# Designing a minibinder for a Sel1 repeat protein

The target, a Sel1 repeat protein, presents a helical surface where tyrosines and nonpolar side chains mingle with asparagines and charged groups. A binder must cover the greasy parts without leaving polar groups short of partners. No design here has been made or assayed, and all structures and outcomes are computed.

Target sequence: MYLKASQKGSVFAIYNLGNLYYYQKKFDKAEQMFLEASQKGEIEAMYNLGTLYYEQNKFGKAKEMFLKAIQKGHVKAMYNLGILYYNQNDRINAKKYVKQASDLGYEEAQEVYKKMLQAGY

Starting binder, with 69 residues and two helices at the interface: QESSSSSSEEEAELREQIEEFREIIRDLEASIKKSKGNPNGLIRVSREKQLIEAFKRTIRQLEKQLKAL

Folding the sequences together gives this model.
Amino acid sequence: MYLKASQKGSVFAIYNLGNLYYYQKKFDKAEQMFLEASQKGEIEAMYNLGTLYYEQNKFGKAKEMFLKAIQKGHVKAMYNLGILYYNQNDRINAKKYVKQASDLGYEEAQEVYKKMLQAGY
Amino acid sequence: QESSSSSSEEEAELREQIEEFREIIRDLEASIKKSKGNPNGLIRVSREKQLIEAFKRTIRQLEKQLKAL
Repeated sequence: MYLKASQKGSVFAIYNLGNLYYYQKKFDKAEQMFLEASQKGEIEAMYNLGTLYYEQNKFGKAKEMFLKAIQKGHVKAMYNLGILYYNQNDRINAKKYVKQASDLGYEEAQEVYKKMLQAGY
Repeated sequence: QESSSSSSEEEAELREQIEEFREIIRDLEASIKKSKGNPNGLIRVSREKQLIEAFKRTIRQLEKQLKAL
């Protein structure tokens, strides 16, 4: 059913098909759709590629995709990059990117940043 | 009247798609609530929240199409 709707709006429909494949745990197909949507300028697809790569433990690729999304102004990608550095025990970069997302008003980052300060980051 | 039947079928299909995405959103919201307090789930929660926002955007676009009928 959704595949019919996806053919009516090329970039956004490709991106949404990727989200649906991802929800269905069809990760290879989701990656393909997010790559295509990203190449067509969909910033949210860059972000979703980053999270997909992160969950696959492809941390280099995840970092690259989050940085590309950040370059385009994506605030949630800043937060996720900070969490990536946090999980790698890179306290300096973790604090830096979580703080940046927090300063831009992302609520999840504000909560995590507060906990980081309480823990002595 | 084929055009009337075609428009009614299109309306029904749009309403069904909207409800399917609403159900997916409810499933994601439940998954987020279940993961609360798990520090290893921070990226998962962030991703699931992003999926919810994307599907809400899809619903808004489908609702606009429905109103244009």

Each variant is built on and compared with the reference, the best design so far. Residues belong to the binder unless marked as the target's.

## Variant 1

Glu16Asp, Gln17Tyr and Asp27Phe together are predicted to be harmful. Tyr17 extends its packing from target Met1 to Tyr2, while position 16 stays uninvolved. Phe27 lies against target Tyr23 but cannot keep aspartate's hydrogen bond to it, a possible cost. The starting design remains the reference.

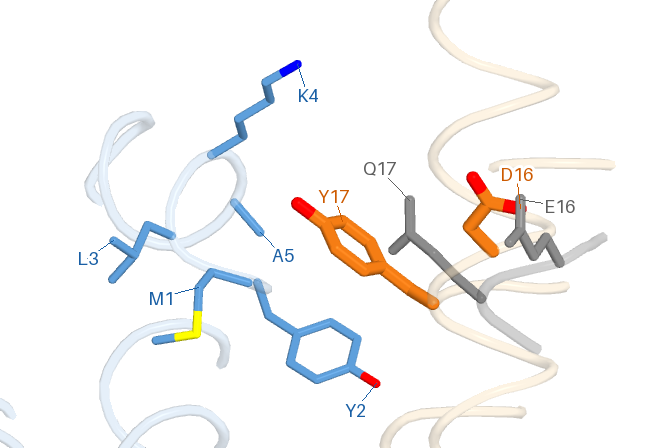
Gln17Tyr and Glu16Asp near target Met1, Tyr2 and Lys4, with old side chains gray, new ones orange and target residues blue. Each close-up shows one of several predicted models, with close polar atoms joined by dashes; the text follows the consensus of the predictions, so the two can differ.

## Variant 2

With Phe21Asp and Lys49Glu, predicted affinity is lower, and no reliable binding pose emerges. Phe21 rests on target Tyr2 in the reference, and Lys49 forms a salt bridge with target Glu108. Losing the aromatic ring or bringing like charges together could each be responsible. Neither mutation is kept.

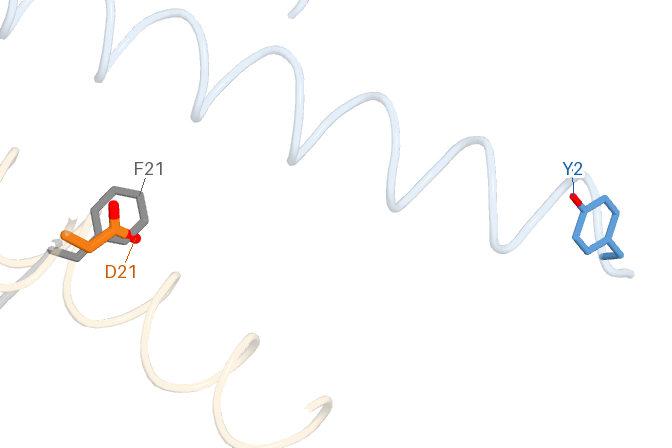
Phe21Asp with target Tyr2.

## Variant 3

Glu13Asp with Glu16Arg is predicted to be harmless. The shorter Asp13 loses the salt bridge to target Lys4, and Arg16 finds no lasting partner. That bridge appears dispensable, but without a gain the reference stands.

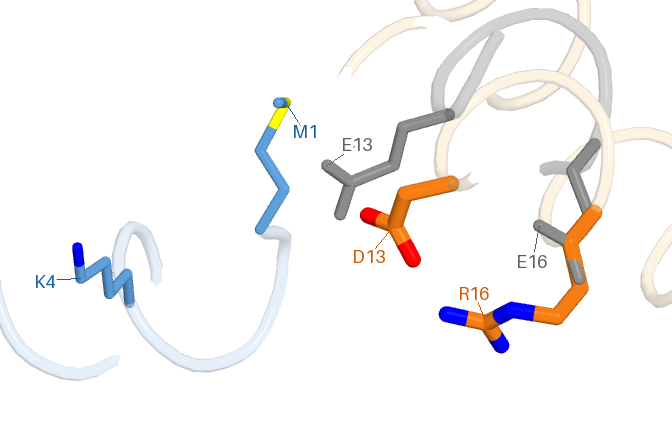
Glu13Asp and Glu16Arg near target Met1 and Lys4.

## Variant 4

Phe21Tyr and Gln61Met are predicted to boost binding. The ring at 21 moves from target Tyr2 to Leu20, and Ser46 gains a backbone hydrogen bond with target Tyr47. Met61 meets target Phe12 as glutamine does, but its nonpolar chain may suit the ring better. Their shares cannot be separated, and both enter the reference.

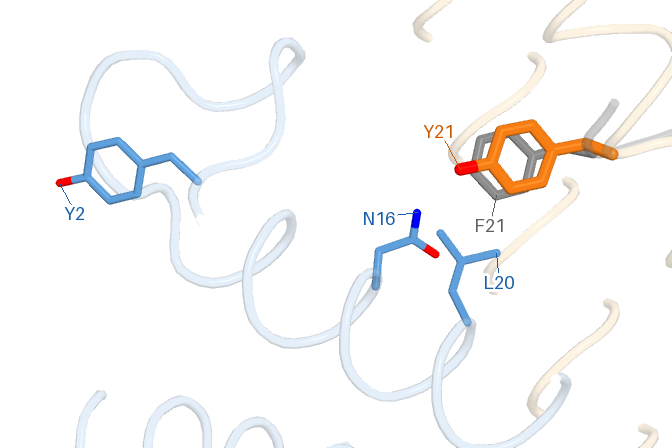
Phe21Tyr among target Tyr2, Asn16 and Leu20.

## Variant 5

Asn40Gly and Gln50His leave predicted affinity about the same. Gly40 gives up only a glancing contact with target Asn87. His50 preserves glutamine's hydrogen bonds to target Tyr15 and Glu44, which may explain the tolerance. The reference is unchanged.

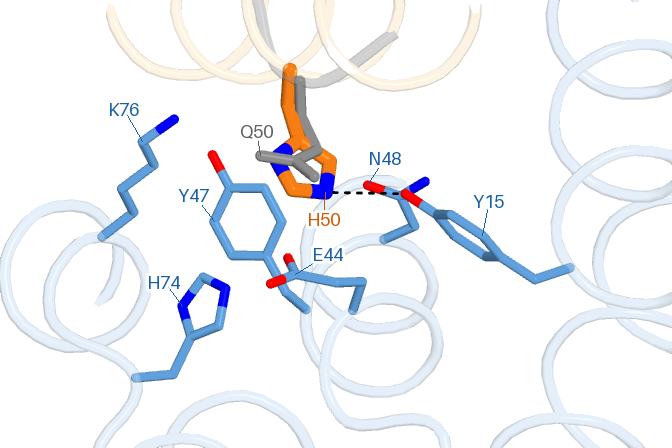
Gln50His near target Tyr15, Glu44 and Tyr47.

## Variant 6

For Glu13Tyr, Pro39Gly and Arg57Ile, the predicted effect is neutral. The bridge to target Lys4 disappears again, and position 39 still only grazes the target. Ile57 takes over arginine's packing against target Phe12, suggesting that this contact needs no charge. None is adopted.

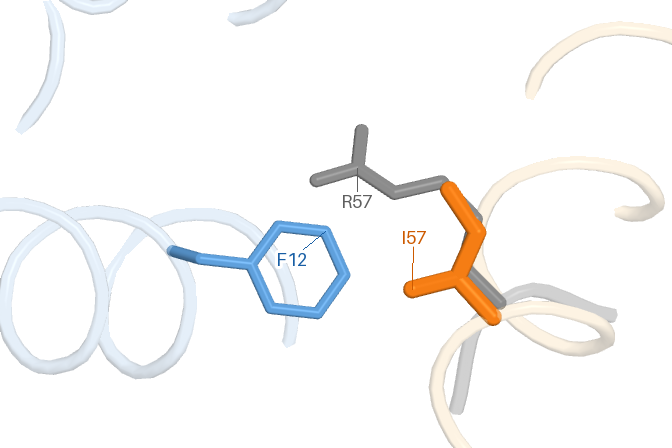
Arg57Ile beside target Phe12.

## Variant 7

Ile24Phe with Lys49Tyr is predicted to be harmless. The larger Phe24 reaches target Leu20 as well as Tyr23, while Tyr49 abandons target Glu108. The binder shifts, separating Ser46 from target Tyr47 and Leu42 from target Ile83. Gains and losses may cancel, and the reference stays.

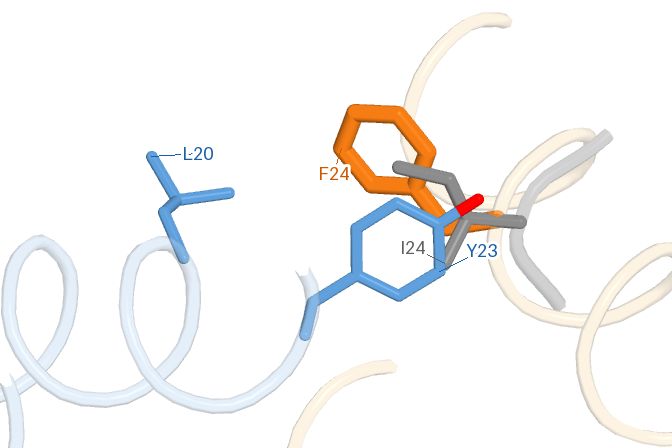
Ile24Phe with target Leu20 and Tyr23.

## Variant 8

Lys49Leu and Phe55Asn are predicted to diminish binding sharply, and the model cannot place the binder with confidence. Since variant 7 tolerates losing the Lys49 salt bridge, suspicion falls on position 55. A small, polar asparagine is unlikely to replace the ring covering target Asn19 and Leu20. Both are discarded.

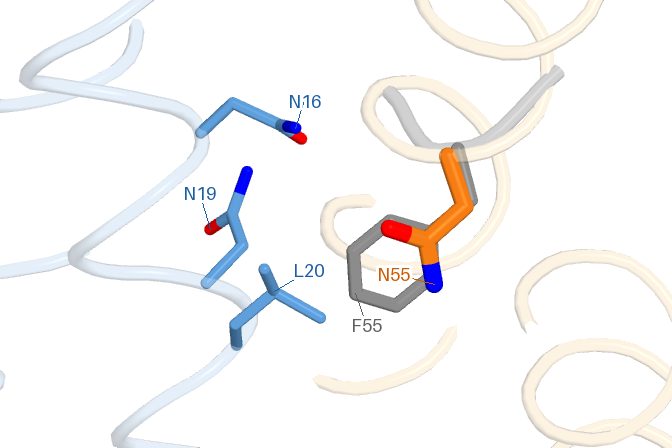
Phe55Asn near target Asn16, Asn19 and Leu20, with the variant laid onto the earlier design's pose.

## Variant 9

The predicted effect of Gln50Phe and Arg57Leu is negative. Leu57 still contacts target Phe12. Phe50 packs broadly but forfeits the hydrogen bonds to target Tyr15 and Glu44, while Leu51 and Ala54 also lose packing. The contrast with His50 suggests that this spot wants a polar partner. The reference holds.

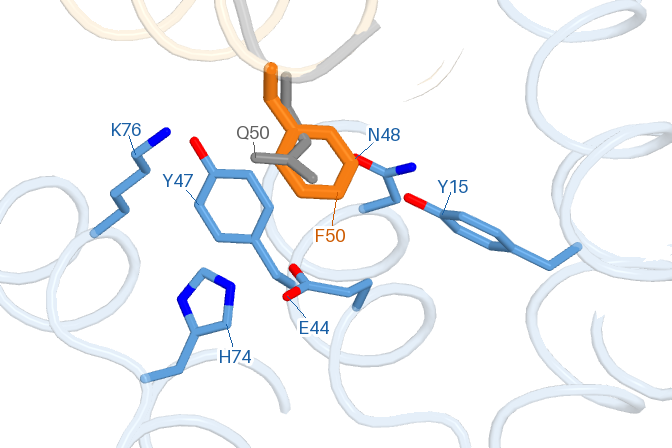
Gln50Phe among target Tyr15, Glu44, Tyr47 and Asn48.

## Variant 10

Predicted affinity is lower with Ile43Arg, Leu51Met and Ala54Met. Ile43 nestles among target Thr51, Tyr54, Asn80 and Ile83, whereas the long, charged Arg43 makes no stable contact, a plausible cause. Met51 loses target Asn19, Met54 stays on target Tyr15, and the binder shifts. None is retained.

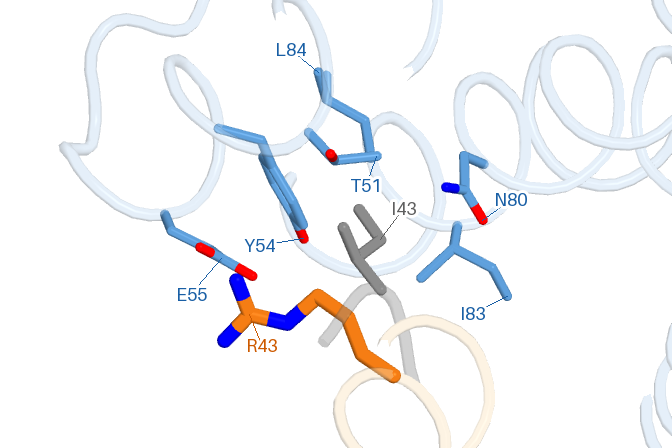
Ile43Arg near target Thr51, Tyr54, Asn80 and Ile83.

## Variant 11

Pro39Asn with Phe55Ile is predicted to be very harmful, yielding no dependable pose. Pro39 merely brushes target Tyr86 and Asn87, and variant 6 tolerates its replacement. Phe55 is again the likelier cause: even a nonpolar isoleucine may lack the flat face needed over target Asn19 and Leu20. The reference remains.

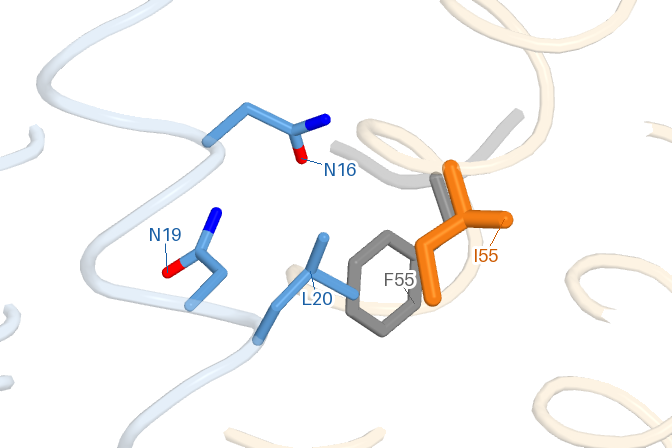
Phe55Ile near target Asn16, Asn19 and Leu20.

## Variant 12

Met61Ile and Gln65Glu are predicted to be helpful, and the pair joins the reference. Ile61 keeps the contact with target Phe12, perhaps more snugly with its less flexible chain. Glu65 just reaches target Lys4, where opposite charges may help. Either could outweigh the loss of Gln50's hydrogen bond to target Tyr15.

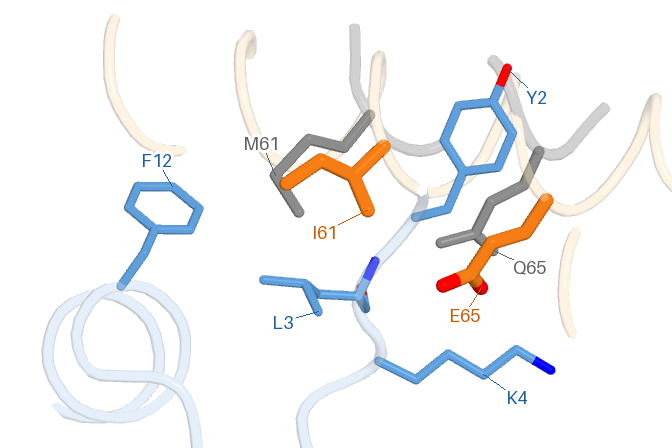
Met61Ile and Gln65Glu near target Phe12 and Lys4.

## Variant 13

Ser46Tyr and Ile61Ser are predicted to diminish binding. Tyr46 trades a hydrogen bond with target Tyr47 for packing on target Tyr79, and neighbouring Leu42 and Ile43 lose contacts, perhaps through crowding. Ser61 seems too short to reach target Phe12. Both are dropped.

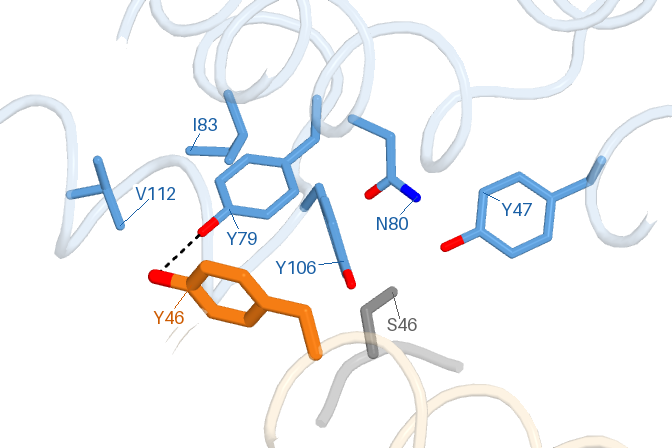
Ser46Tyr near target Tyr47, Tyr79 and Asn80.

## Variant 14

With Ile24Leu, Leu28Tyr and Ile43Leu, predicted affinity is much lower. Positions 24 and 28 still touch target Tyr23, and Leu24 adds target Met1. The differently branched Leu43 loses target Thr51, and Gln50 loses a hydrogen bond to target Lys76. These modest changes do not explain so large a drop. The reference is kept.

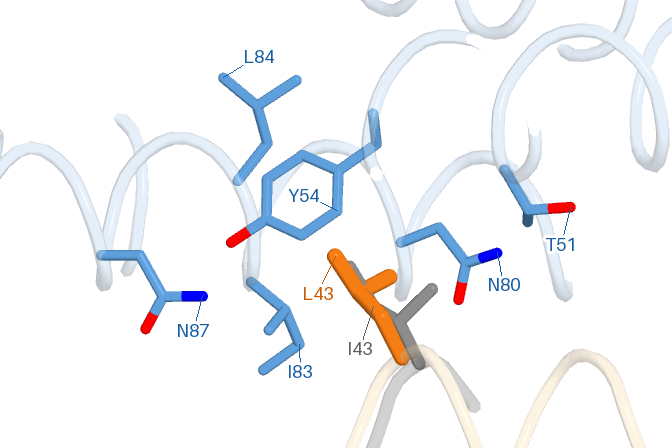
Ile43Leu among target Thr51, Tyr54, Asn80 and Ile83.

## Variant 15

The predicted effect of Ile24Val, Asp27Phe and Arg57Val is strongly negative, with no trustworthy pose. The short valines may cover target Tyr23 and Phe12 poorly, and Phe27 again cannot hydrogen-bond to target Tyr23. No single cause can be isolated, and none is carried forward.

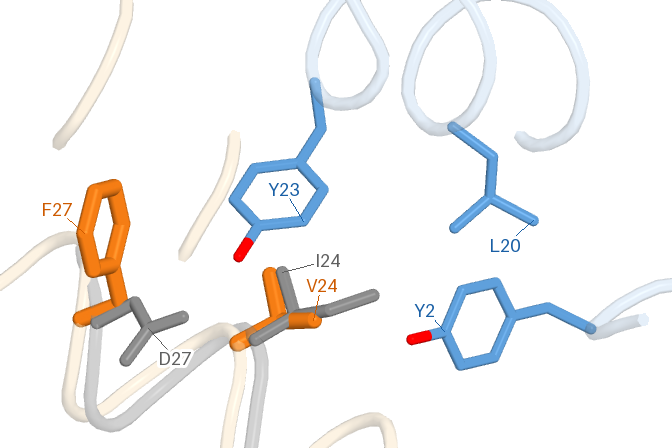
Ile24Val and Asp27Phe near target Leu20 and Tyr23.

## Variant 16

Glu20Asp, Lys33Glu and Arg47Met are predicted to boost binding greatly. Met47 keeps arginine's packing on target Tyr22 and Thr51 and adds target Phe34 and Asn48, plausibly filling this hollow without burying a charge. Gln50 switches a hydrogen bond from target Lys76 back to Tyr15. Asp20 only skims target Met1 and Glu33 has no steady partner, so Met47 is the likeliest contributor, though never tried alone. All are kept.

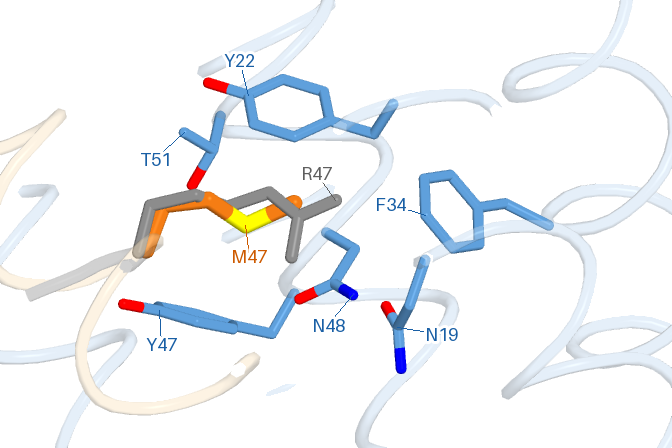
Arg47Met among target Tyr22, Phe34, Asn48 and Thr51.

## What the target wants

Variant 16 is the best design, with a confidently modelled interface and far higher predicted affinity than the start. It carries Glu20Asp, Phe21Tyr, Lys33Glu, Arg47Met, Gln61Ile and Gln65Glu.

Final sequence: QESSSSSSEEEAELREQIEDYREIIRDLEASIEKSKGNPNGLIRVSMEKQLIEAFKRTIRILEKELKAL

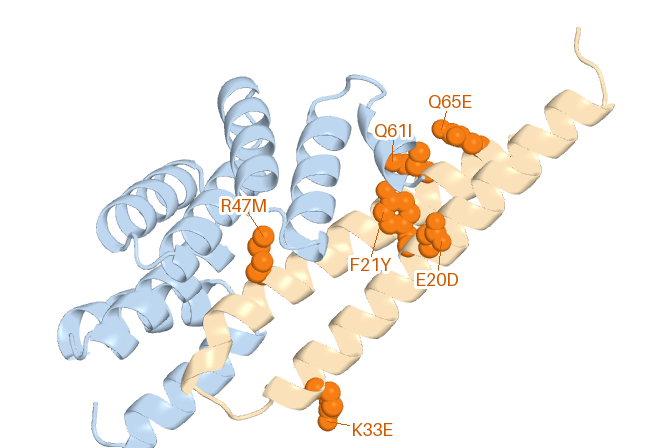
The final complex, with the target pale blue, the binder pale orange and side chains that differ from the start as orange spheres.

Because the mutations come in groups, each preference is an inference. On the second helix, the predictions favor Ile43 against target Tyr54 and Ile83, Met47 toward target Phe34, Phe55 over target Asn19 and Leu20, and a nonpolar residue such as Ile61 on target Phe12. Between them, they favor a small, polar Ser46 and a hydrogen-bonding glutamine or histidine at 50.

On the first helix, they favor Tyr21, which in the final model packs on target Tyr2 and Leu20 and hydrogen-bonds to target Asn16. Ile24, Asp27 and Leu28 hold target Tyr23.

The salt bridges from positions 13 and 49 appear negotiable. The predictions argue against removing the ring at 21 or 55, replacing Ile43, or trading the hydrogen bonds at 27, 46 and 50 for aromatic bulk.